The starting design is a 121-residue nanobody set against a helicase associated domain-containing protein from Streptomyces. All structures and effects on binding described here come from computational prediction, not from laboratory measurement.

Target sequence: MRAGRGADTEGGLPIGKDALGSWVKRQCTLYTSLHPDQQHLLAAIGITLEAAQARVGPRDSRRRTTTPRFETDVAHARSYAAQHGHLASHAGEEHEGFPIGRWLAEHRQRARKTMGTSPQARVLASLDPWWNPPWPMRWQYAYHHARTHPDAPRAARWITAQRRAGPLLHPDQQQLLADIGISVGRLSFQRGPSCSL

Starting nanobody: QVQLQESGGGLVQAGGSLRLSCAASGRTSSDDLMGWFRQAPGTEREFVAAIYGISGSSYYADSVKGRFTISIDKAKNTVYLQMNSLKPEDTAVYYCAAIVEDPYGNYFLYWGQGTQVTVSS

Predicted complex (target, then binder):
Amino acid sequence: MRAGRGADTEGGLPIGKDALGSWVKRQCTLYTSLHPDQQHLLAAIGITLEAAQARVGPRDSRRRTTTPRFETDVAHARSYAAQHGHLASHAGEEHEGFPIGRWLAEHRQRARKTMGTSPQARVLASLDPWWNPPWPMRWQYAYHHARTHPDAPRAARWITAQRRAGPLLHPDQQQLLADIGISVGRLSFQRGPSCSL
Amino acid sequence: QVQLQESGGGLVQAGGSLRLSCAASGRTSSDDLMGWFRQAPGTEREFVAAIYGISGSSYYADSVKGRFTISIDKAKNTVYLQMNSLKPEDTAVYYCAAIVEDPYGNYFLYWGQGTQVTVSS
């Protein structure tokens, strides 16, 4: 069963629908007062000054829209995200007969070249803020598996490994783990036998 | 198994620069997470910088941001730490670390032997 009646307040995942929506509103309201690094991160998830406010001048807005081919194909990503709650598909995965795994991998590669500023990247980020994380997608997939099946033996082993790796993990990986109740402590270094995994 | 070999440590005057290298050999992937830690006498080992090979994304401890740059040469499986504007408080043994992920989701943490960096005032 779901603990989903109060899931946005339990289960180690603090981000609920209402909480995320409120956070987005605050960032839009305060956009011009944010640090430039924060503005860049918001742009990566599709929140720009232009998205927060109606575009006034018609300059070169055509470069800010997606293509017709993308609009056709992205319907599969929307369906996938609606079903799974994320876009962390396996590389070989298909969804509705569409090669969603390879399609997303291609778009991740393109997004790295544009530093996540393309219209396509913004659409995908709106579906899952972690659709293109700086770490390997296998980590993101394993994270979602551990989040949804925390008692599975594979998830338990994976969690133990994350605790041992903790200080080396990206700060956002550490926060994602904390959101599901997993604190990664400081890596202990012992003079005797090594503290290897 | 993975072996990590650090080099490039030494003595430098405050304000100077050094570049550390960490060559990885054995069963590694250029996509692995590699990074640097340091430990001064009487302190805990602290994080310095790390890089994911797959994305090139790097991140740093606050104490070194803007002065240190981590990079990777995937062809040589070698990670570099360019240390500029060195301060006496950067004096430490610097350790290379790697997390290697196999296809089954297992993670292995490896450490190098360390290289001494000494910054004189």
């Amino acid at each position: 069963m779901r603990a989903g009646r109060g899931a946005d307040t339990e289960g180690g995942l603090p981000i609920g629908k209402d909480a995320l929506g409120s956070w987005v509103k605050r960032q839009c309201t305060l956009y011009t007062s944010l640090h430039p690094d924060q503005q860049h991160l918001l742009a990566a998830i599709g929140i720009t000054l232009e998205a927060a406010q109606a575009r006034v001048g018609p300059r070169d807005s055509r470069r800010r829209t997606t293509t017709p081919r993308f609009e056709t194909d992205v319907a599969h990503a929307r369906s996938y995200a609606a079903q799974h709650g994320h876009l962390a598909s396996h590389a070989g995965e298909e969804h509705e007969g569409f090669p969603i795994g390879r399609w997303l991998a291609e778009h991740r590669q393109r997004a790295r070249k544009t530093m996540g500023t393309s219209p396509q990247a913004r659409v995908l980020a709106s579906l899952d803020p972690w659709w293109n994380p700086p770490w390997p997608m296998r980590w993101q997939y394993a994270y979602h598996h551990a989040r949804t099946h925390p008692d599975a033996p594979r998830a338990a082993r994976w969690i133990t490994a994350q605790r041992r790796a903790g200080p080396l993990l990206h700060p956002d990986q550490q926060q994602l783990l904390a959101d599901i109740g997993i604190s990664v402590g400081r890596l202990s270094f012992q003079r005797g036998p090594s503290c290897s995994l | 198994q993975v072996q990590l070999q650090e080099s490039g440590g030494g003595l430098v005057q405050a304000g100077g620069s050094l570049r550390l290298s960490c060559a990885a050999s054995g069963r590694t992937s250029s996509d692995d997470l590699m990074g640097w830690f340091r430990q001064a006498p009487g302190t805990e080992r602290e994080f310095v910088a790390a890089i994911y090979g797959i994305s090139g994304s790097s991140y740093y401890a606050d104490s070194v941001k803007g002065r240190f740059t981590i990079s990777i040469d995937k062809a040589k499986n070698t990670v570099y730490l360019q240390m500029n504007s060195l301060k006496p408080e950067d004096t430490a043994v610097y350790y290379c670390a790697a997390i290697v992920e196999d296809p089954y989701g297992n993670y292995f943490l490896y450490w190098g032997q360390g290289t001494q960096v000494t910054v004189s005032s």

Residues are numbered sequentially along each chain, without an antibody numbering scheme. The binder's Leu33, Phe37, Phe47 and Ile99 gather around target Leu168. Its CDR2 loop lies against target Pro134 to Pro136, with binder Tyr59 hydrogen bonding to the target backbone at Leu168 and His170. In CDR3, Glu101 forms a salt bridge with target Arg138, and Tyr107 rests against the target's helices.

Does p.Tyr107Gly in CDR3 give the target a stronger partner than the starting design?

Prediction: Yes, a stronger partner is expected. Tyrosine lies against target Trp139, Trp158 and Ala161, whereas glycine only grazes Ala161, and the binder shifts. Lost packing does not explain a gain, but a small, flexible residue may let the loop settle better. This becomes the working design.

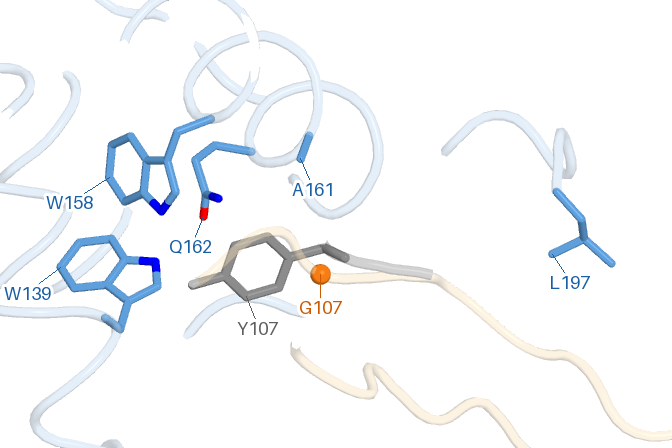
Binder p.Tyr107Gly near target Trp139, Trp158 and Ala161, with the old side chain gray, the new residue orange and target residues blue. The close-ups each come from a single predicted structure, whose polar contacts are dashed; the discussion ignores those that don't recur across predictions.

What verdict would you give p.Phe108Tyr, also in CDR3, for binding the target?

Prediction: Neutral; computed binding is about flat. The pose moves, but neither ring keeps a lasting contact with the target, so the added hydroxyl appears to have little to offer. Phe108 stays.

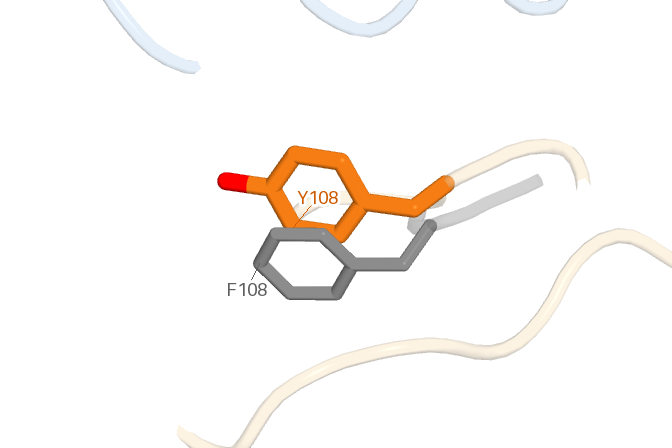
Binder p.Phe108Tyr, with no target residue near enough to draw.

Could p.Ser57Pro in CDR2 give the binder a tighter hold on the target?

Prediction: No, a far looser hold is expected. Serine sits against target Pro134, while the proline design cannot be placed reliably. Proline restricts the backbone and lacks an amide hydrogen, which may distort this part of CDR2. Ser57 stays.

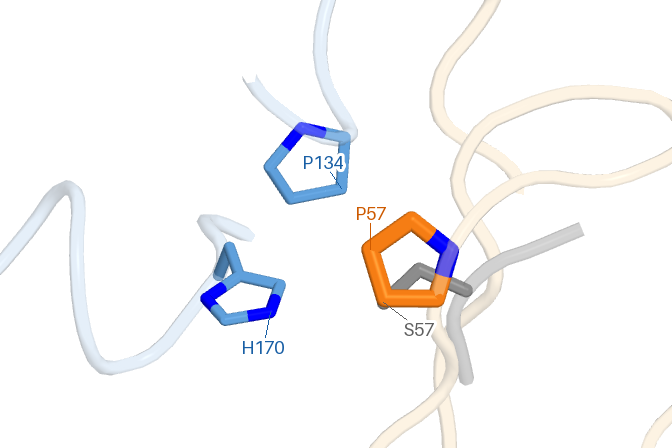
Binder p.Ser57Pro overlaid on the earlier pose, beside target Pro134 and His170.

How would binding shift if the binder took on p.Tyr52Ser in CDR2?

Prediction: It would likely weaken greatly. Tyrosine contacts target Pro134, Trp135 and Pro136 and hydrogen bonds to Gln173. With serine, no dependable pose emerges. It keeps a hydroxyl, but probably lacks the reach and broad face that suit these target rings. Tyr52 stays.

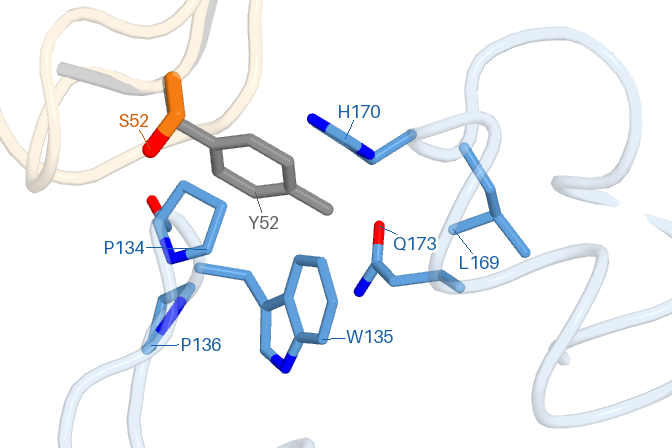
Binder p.Tyr52Ser overlaid on the earlier pose, near target Pro134, Trp135, Pro136 and Gln173.

If p.Ile99His went into CDR3, would the complex be more or less stable?

Prediction: More stable, as modelled. Isoleucine touches target Ala165 and Leu168; histidine keeps the Ala165 contact and hydrogen bonds to the backbone of target Ala161. As the pose adjusts, binder Glu101 trades its salt bridge with target Arg138 for a hydrogen bond to Gln162. The backbones of binder Pro103 and Tyr104 also bond to target Arg154 and Arg157, respectively. The benefit may come from this wider reseating of CDR3. His99 joins the working design.

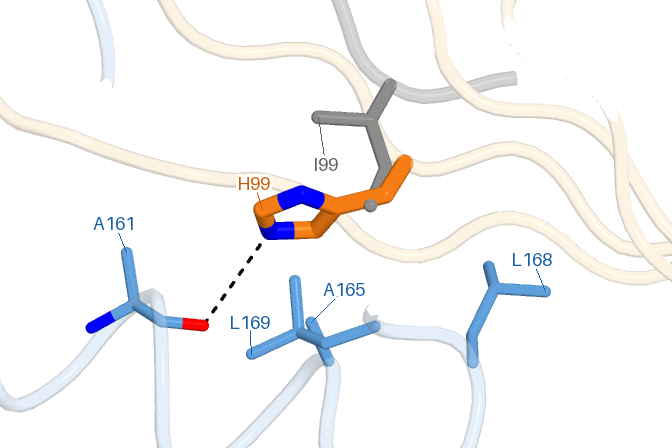
Binder p.Ile99His near target Ala161, Ala165, Leu168 and Leu169.

Can you tell whether p.Asn106Glu in CDR3 improves or worsens binding?

Prediction: It worsens computed binding. Asparagine brushes target Arg157 and Ala161, and glutamate settles against Arg157. An acid beside arginine looks attractive, but the binder shifts. Its Glu101 returns to target Arg138, and the hydrogen bonds from binder His99, Glu101 and Pro103 to target Ala161, Gln162 and Arg154 disappear. Those losses plausibly outweigh the gains. Asn106 stays.

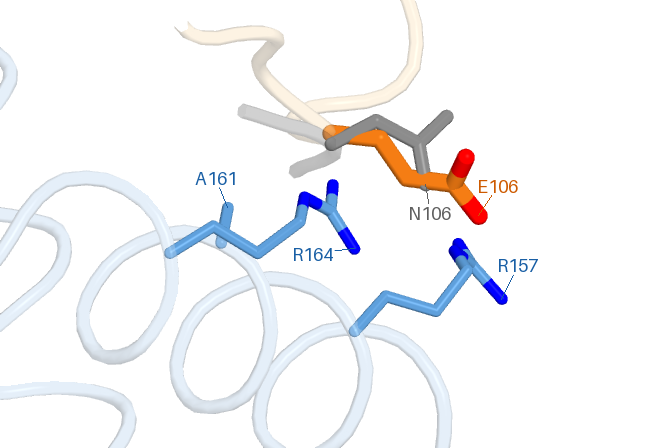
Binder p.Asn106Glu near target Arg157, Ala161 and Arg164.

Does p.Leu33Thr in CDR1 give the target a stronger partner than the working design?

Prediction: No, a much weaker one is expected. Leucine nestles against target Leu168 and Leu169, while the threonine design finds no convincing placement. A shorter, more polar side chain that branches next to the backbone probably fits this hydrophobic pair poorly. Leu33 stays.

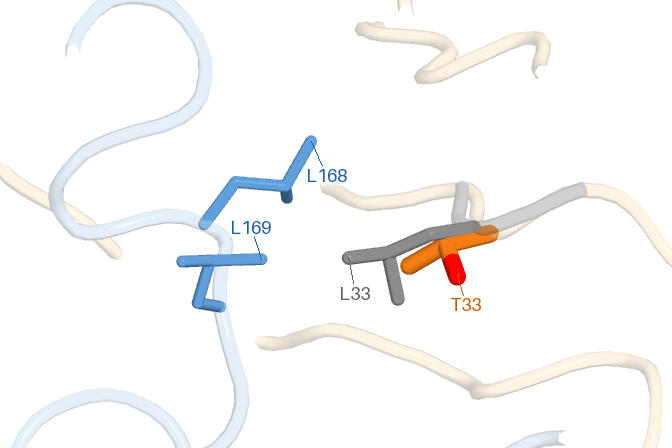
Binder p.Leu33Thr overlaid on the earlier pose, beside target Leu168 and Leu169.

What is your verdict on p.Tyr52Ile in CDR2?

Prediction: Unfavourable; modelled binding drops sharply. Tyrosine's contacts with target Trp135, Pro136 and Gln173 vanish, and isoleucine meets target Trp23 in a different pose. Neither serine's hydroxyl nor isoleucine's hydrophobic bulk replaces tyrosine, suggesting that this site suits a ring with a polar tip. Tyr52 stays.

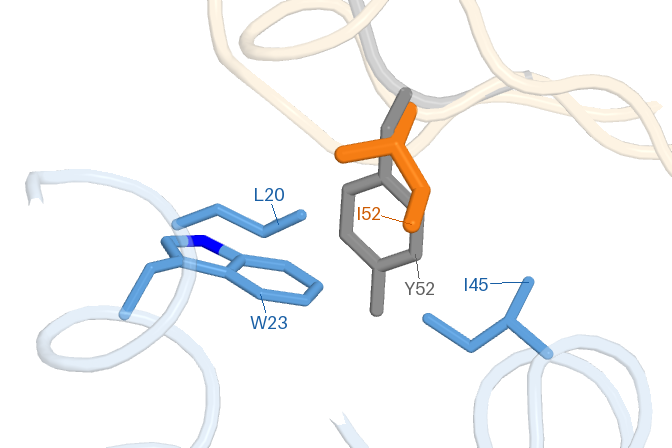
Binder p.Tyr52Ile near target Leu20, Trp23 and Ile45, with the old binder overlaid on the new pose.

Could p.His99Lys in CDR3 tighten the binder's hold?

Prediction: No, the computed hold stays similar. Lysine still touches target Ala165 but lacks histidine's bond to Ala161. In the shifted pose, binder Ile54 gains contact with target Trp135, while binder Leu33, Phe37 and Glu101 part from target Leu169, Pro167 and Gln162, respectively. The Ala161 bond therefore seems dispensable, and is unlikely to be the whole reason histidine surpasses isoleucine. His99 stays.

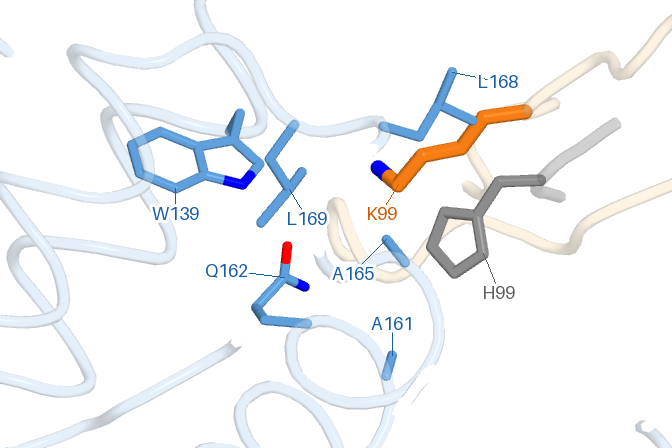
Binder p.His99Lys near target Ala161, Gln162, Ala165 and Leu168.

How would binding change with p.Leu109Tyr in CDR3?

Prediction: It would likely weaken a great deal. Leucine only skims target Arg164 and Leu168, yet tyrosine leaves the complex without a trustworthy pose. The larger ring may crowd the interface, though such light contacts do not establish a cause. Leu109 stays.

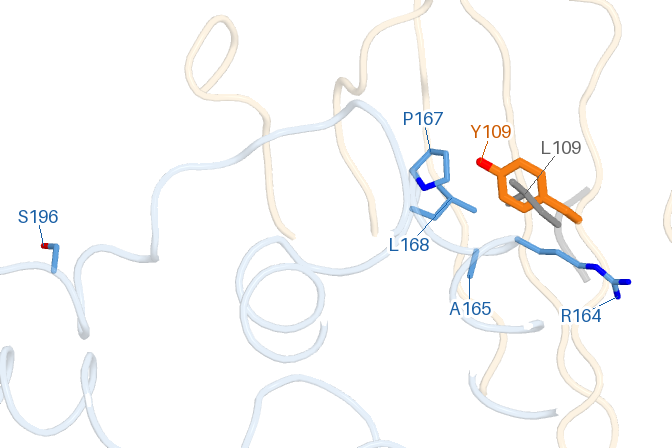
Binder p.Leu109Tyr near target Arg164, Ala165, Pro167 and Leu168.

If p.Glu101Asn went into CDR3, would the complex be more or less stable?

Prediction: Less stable, as modelled. Glutamate hydrogen bonds to target Trp158 and Gln162; asparagine, shorter and uncharged, makes no persistent contact. The shifted binder brings its Leu109 against target Arg164 but loses the backbone bonds from its Pro103 and Gly105 to target Arg154 and Trp158. Glutamate's reach may help anchor the whole loop. Glu101 stays.

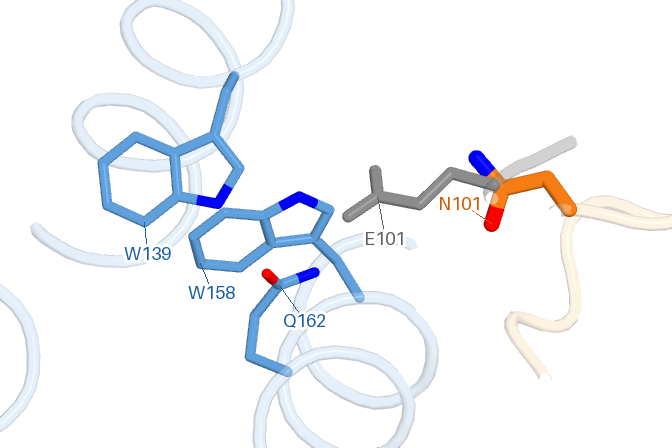
Binder p.Glu101Asn near target Trp139, Trp158 and Gln162.

Does p.Leu33Ile in CDR1 improve or worsen binding?

Prediction: It worsens computed binding severely. Isoleucine retains contact with target Leu168 but loses Leu169. Although binder Tyr52 gains contacts with target His170, binder Phe47 leaves target Leu168, and binder His99 and Gly105 lose their bonds to the target backbone. Isoleucine, like threonine, branches next to the backbone, so leucine's shape appears to matter beyond its hydrophobicity. Leu33 stays.

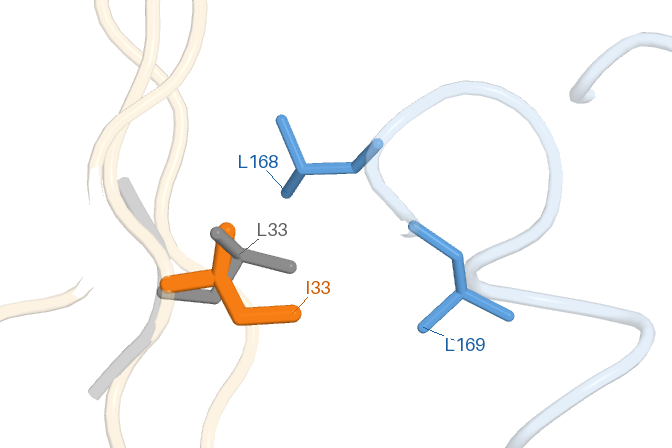
Binder p.Leu33Ile beside target Leu168 and Leu169.

Would p.Asp31Glu in CDR1 give the target a stronger partner than the working design?

Prediction: Yes, a stronger partner is expected. Aspartate scarcely reaches target Pro136. With a shift in pose, glutamate lies against target Pro136 and Arg138 and forms a salt bridge with the arginine. The extra methylene probably brings the same charge within range. Glu31 joins the working design.

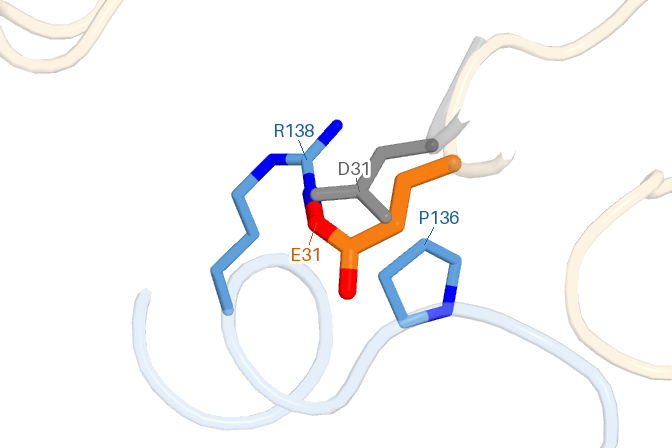
Binder p.Asp31Glu beside target Pro136 and Arg138.

What verdict would you give the neighbouring substitution, p.Asp32Ser?

Prediction: Unfavourable; modelled binding falls steeply. Neither residue has sustained contact with the target, so direct contacts cannot explain this. Binder Trp111 gains contact with target Phe189, but binder Glu101 and Gly105 lose hydrogen bonds to target Trp158, as does binder Pro103 to target Arg154. Aspartate may support the loops from within the nanobody. Asp32 stays.

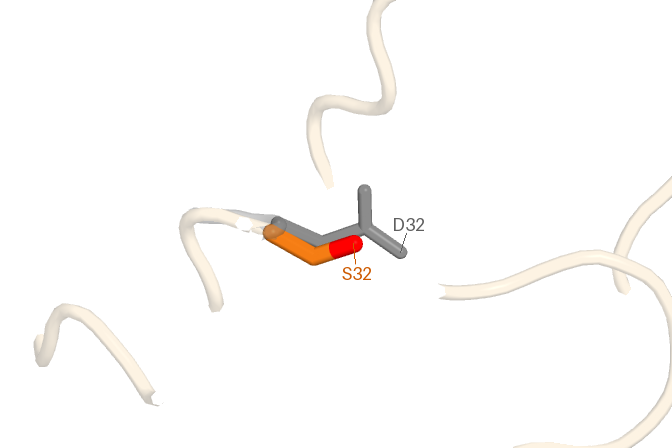
Binder p.Asp32Ser, with the old binder overlaid on the new pose and no target residue near enough to draw.

Could p.Met34Asp in CDR1 give the binder a tighter hold?

Prediction: No, the computed hold stays similar. Both residues make only glancing contact with target Leu168, which may be why so large a chemical change matters little at the interface. Met34 stays.

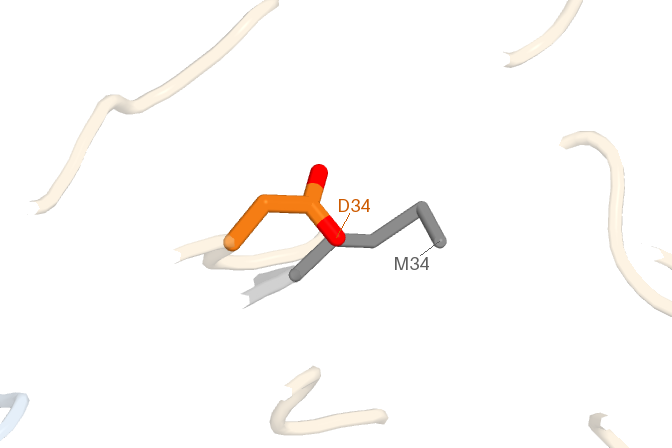
Binder p.Met34Asp, with no target residue near enough to draw.

The best design overall carries p.Asp31Glu, p.Ile99His and p.Tyr107Gly. It is predicted to bind far better than the starting design, and its interface is modelled with confidence.

Final nanobody: QVQLQESGGGLVQAGGSLRLSCAASGRTSSEDLMGWFRQAPGTEREFVAAIYGISGSSYYADSVKGRFTISIDKAKNTVYLQMNSLKPEDTAVYYCAAHVEDPYGNGFLYWGQGTQVTVSS

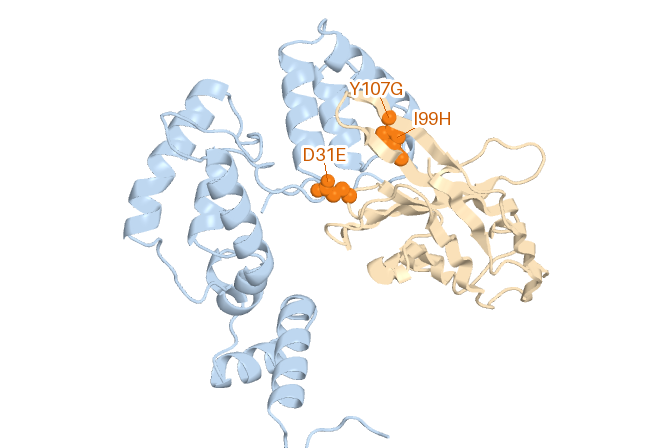
The whole final complex, with the target pale blue, the binder pale orange and the side chains that differ from the start as orange spheres.

The predictions favour a binder that surrounds target Leu168 with hydrophobic side chains: Leu33, Phe37, Phe47 and Tyr59, although only the first of these is varied here. They favour tyrosine at binder position 52, covering target Trp135 and Pro136 while bonding to Gln173. Long acidic side chains suit binder positions 31 and 101, the first reaching target Arg138 and the second Trp158 and Gln162.

In CDR3, they favour histidine or lysine over isoleucine at 99, and glycine over tyrosine at 107. Much of this loop's modelled hold involves its backbone, with binder Pro103, Tyr104, Gly105 and Gly107 bonding to target Arg154, Arg157, Trp158 and Arg164, respectively.

The predictions argue against giving the binder threonine or isoleucine at 33, serine or isoleucine at 52, proline at 57, asparagine at 101 or glutamate at 106. They also favour keeping binder Asp32 and Leu109, which show that a residue with little or no target contact is not necessarily free to change.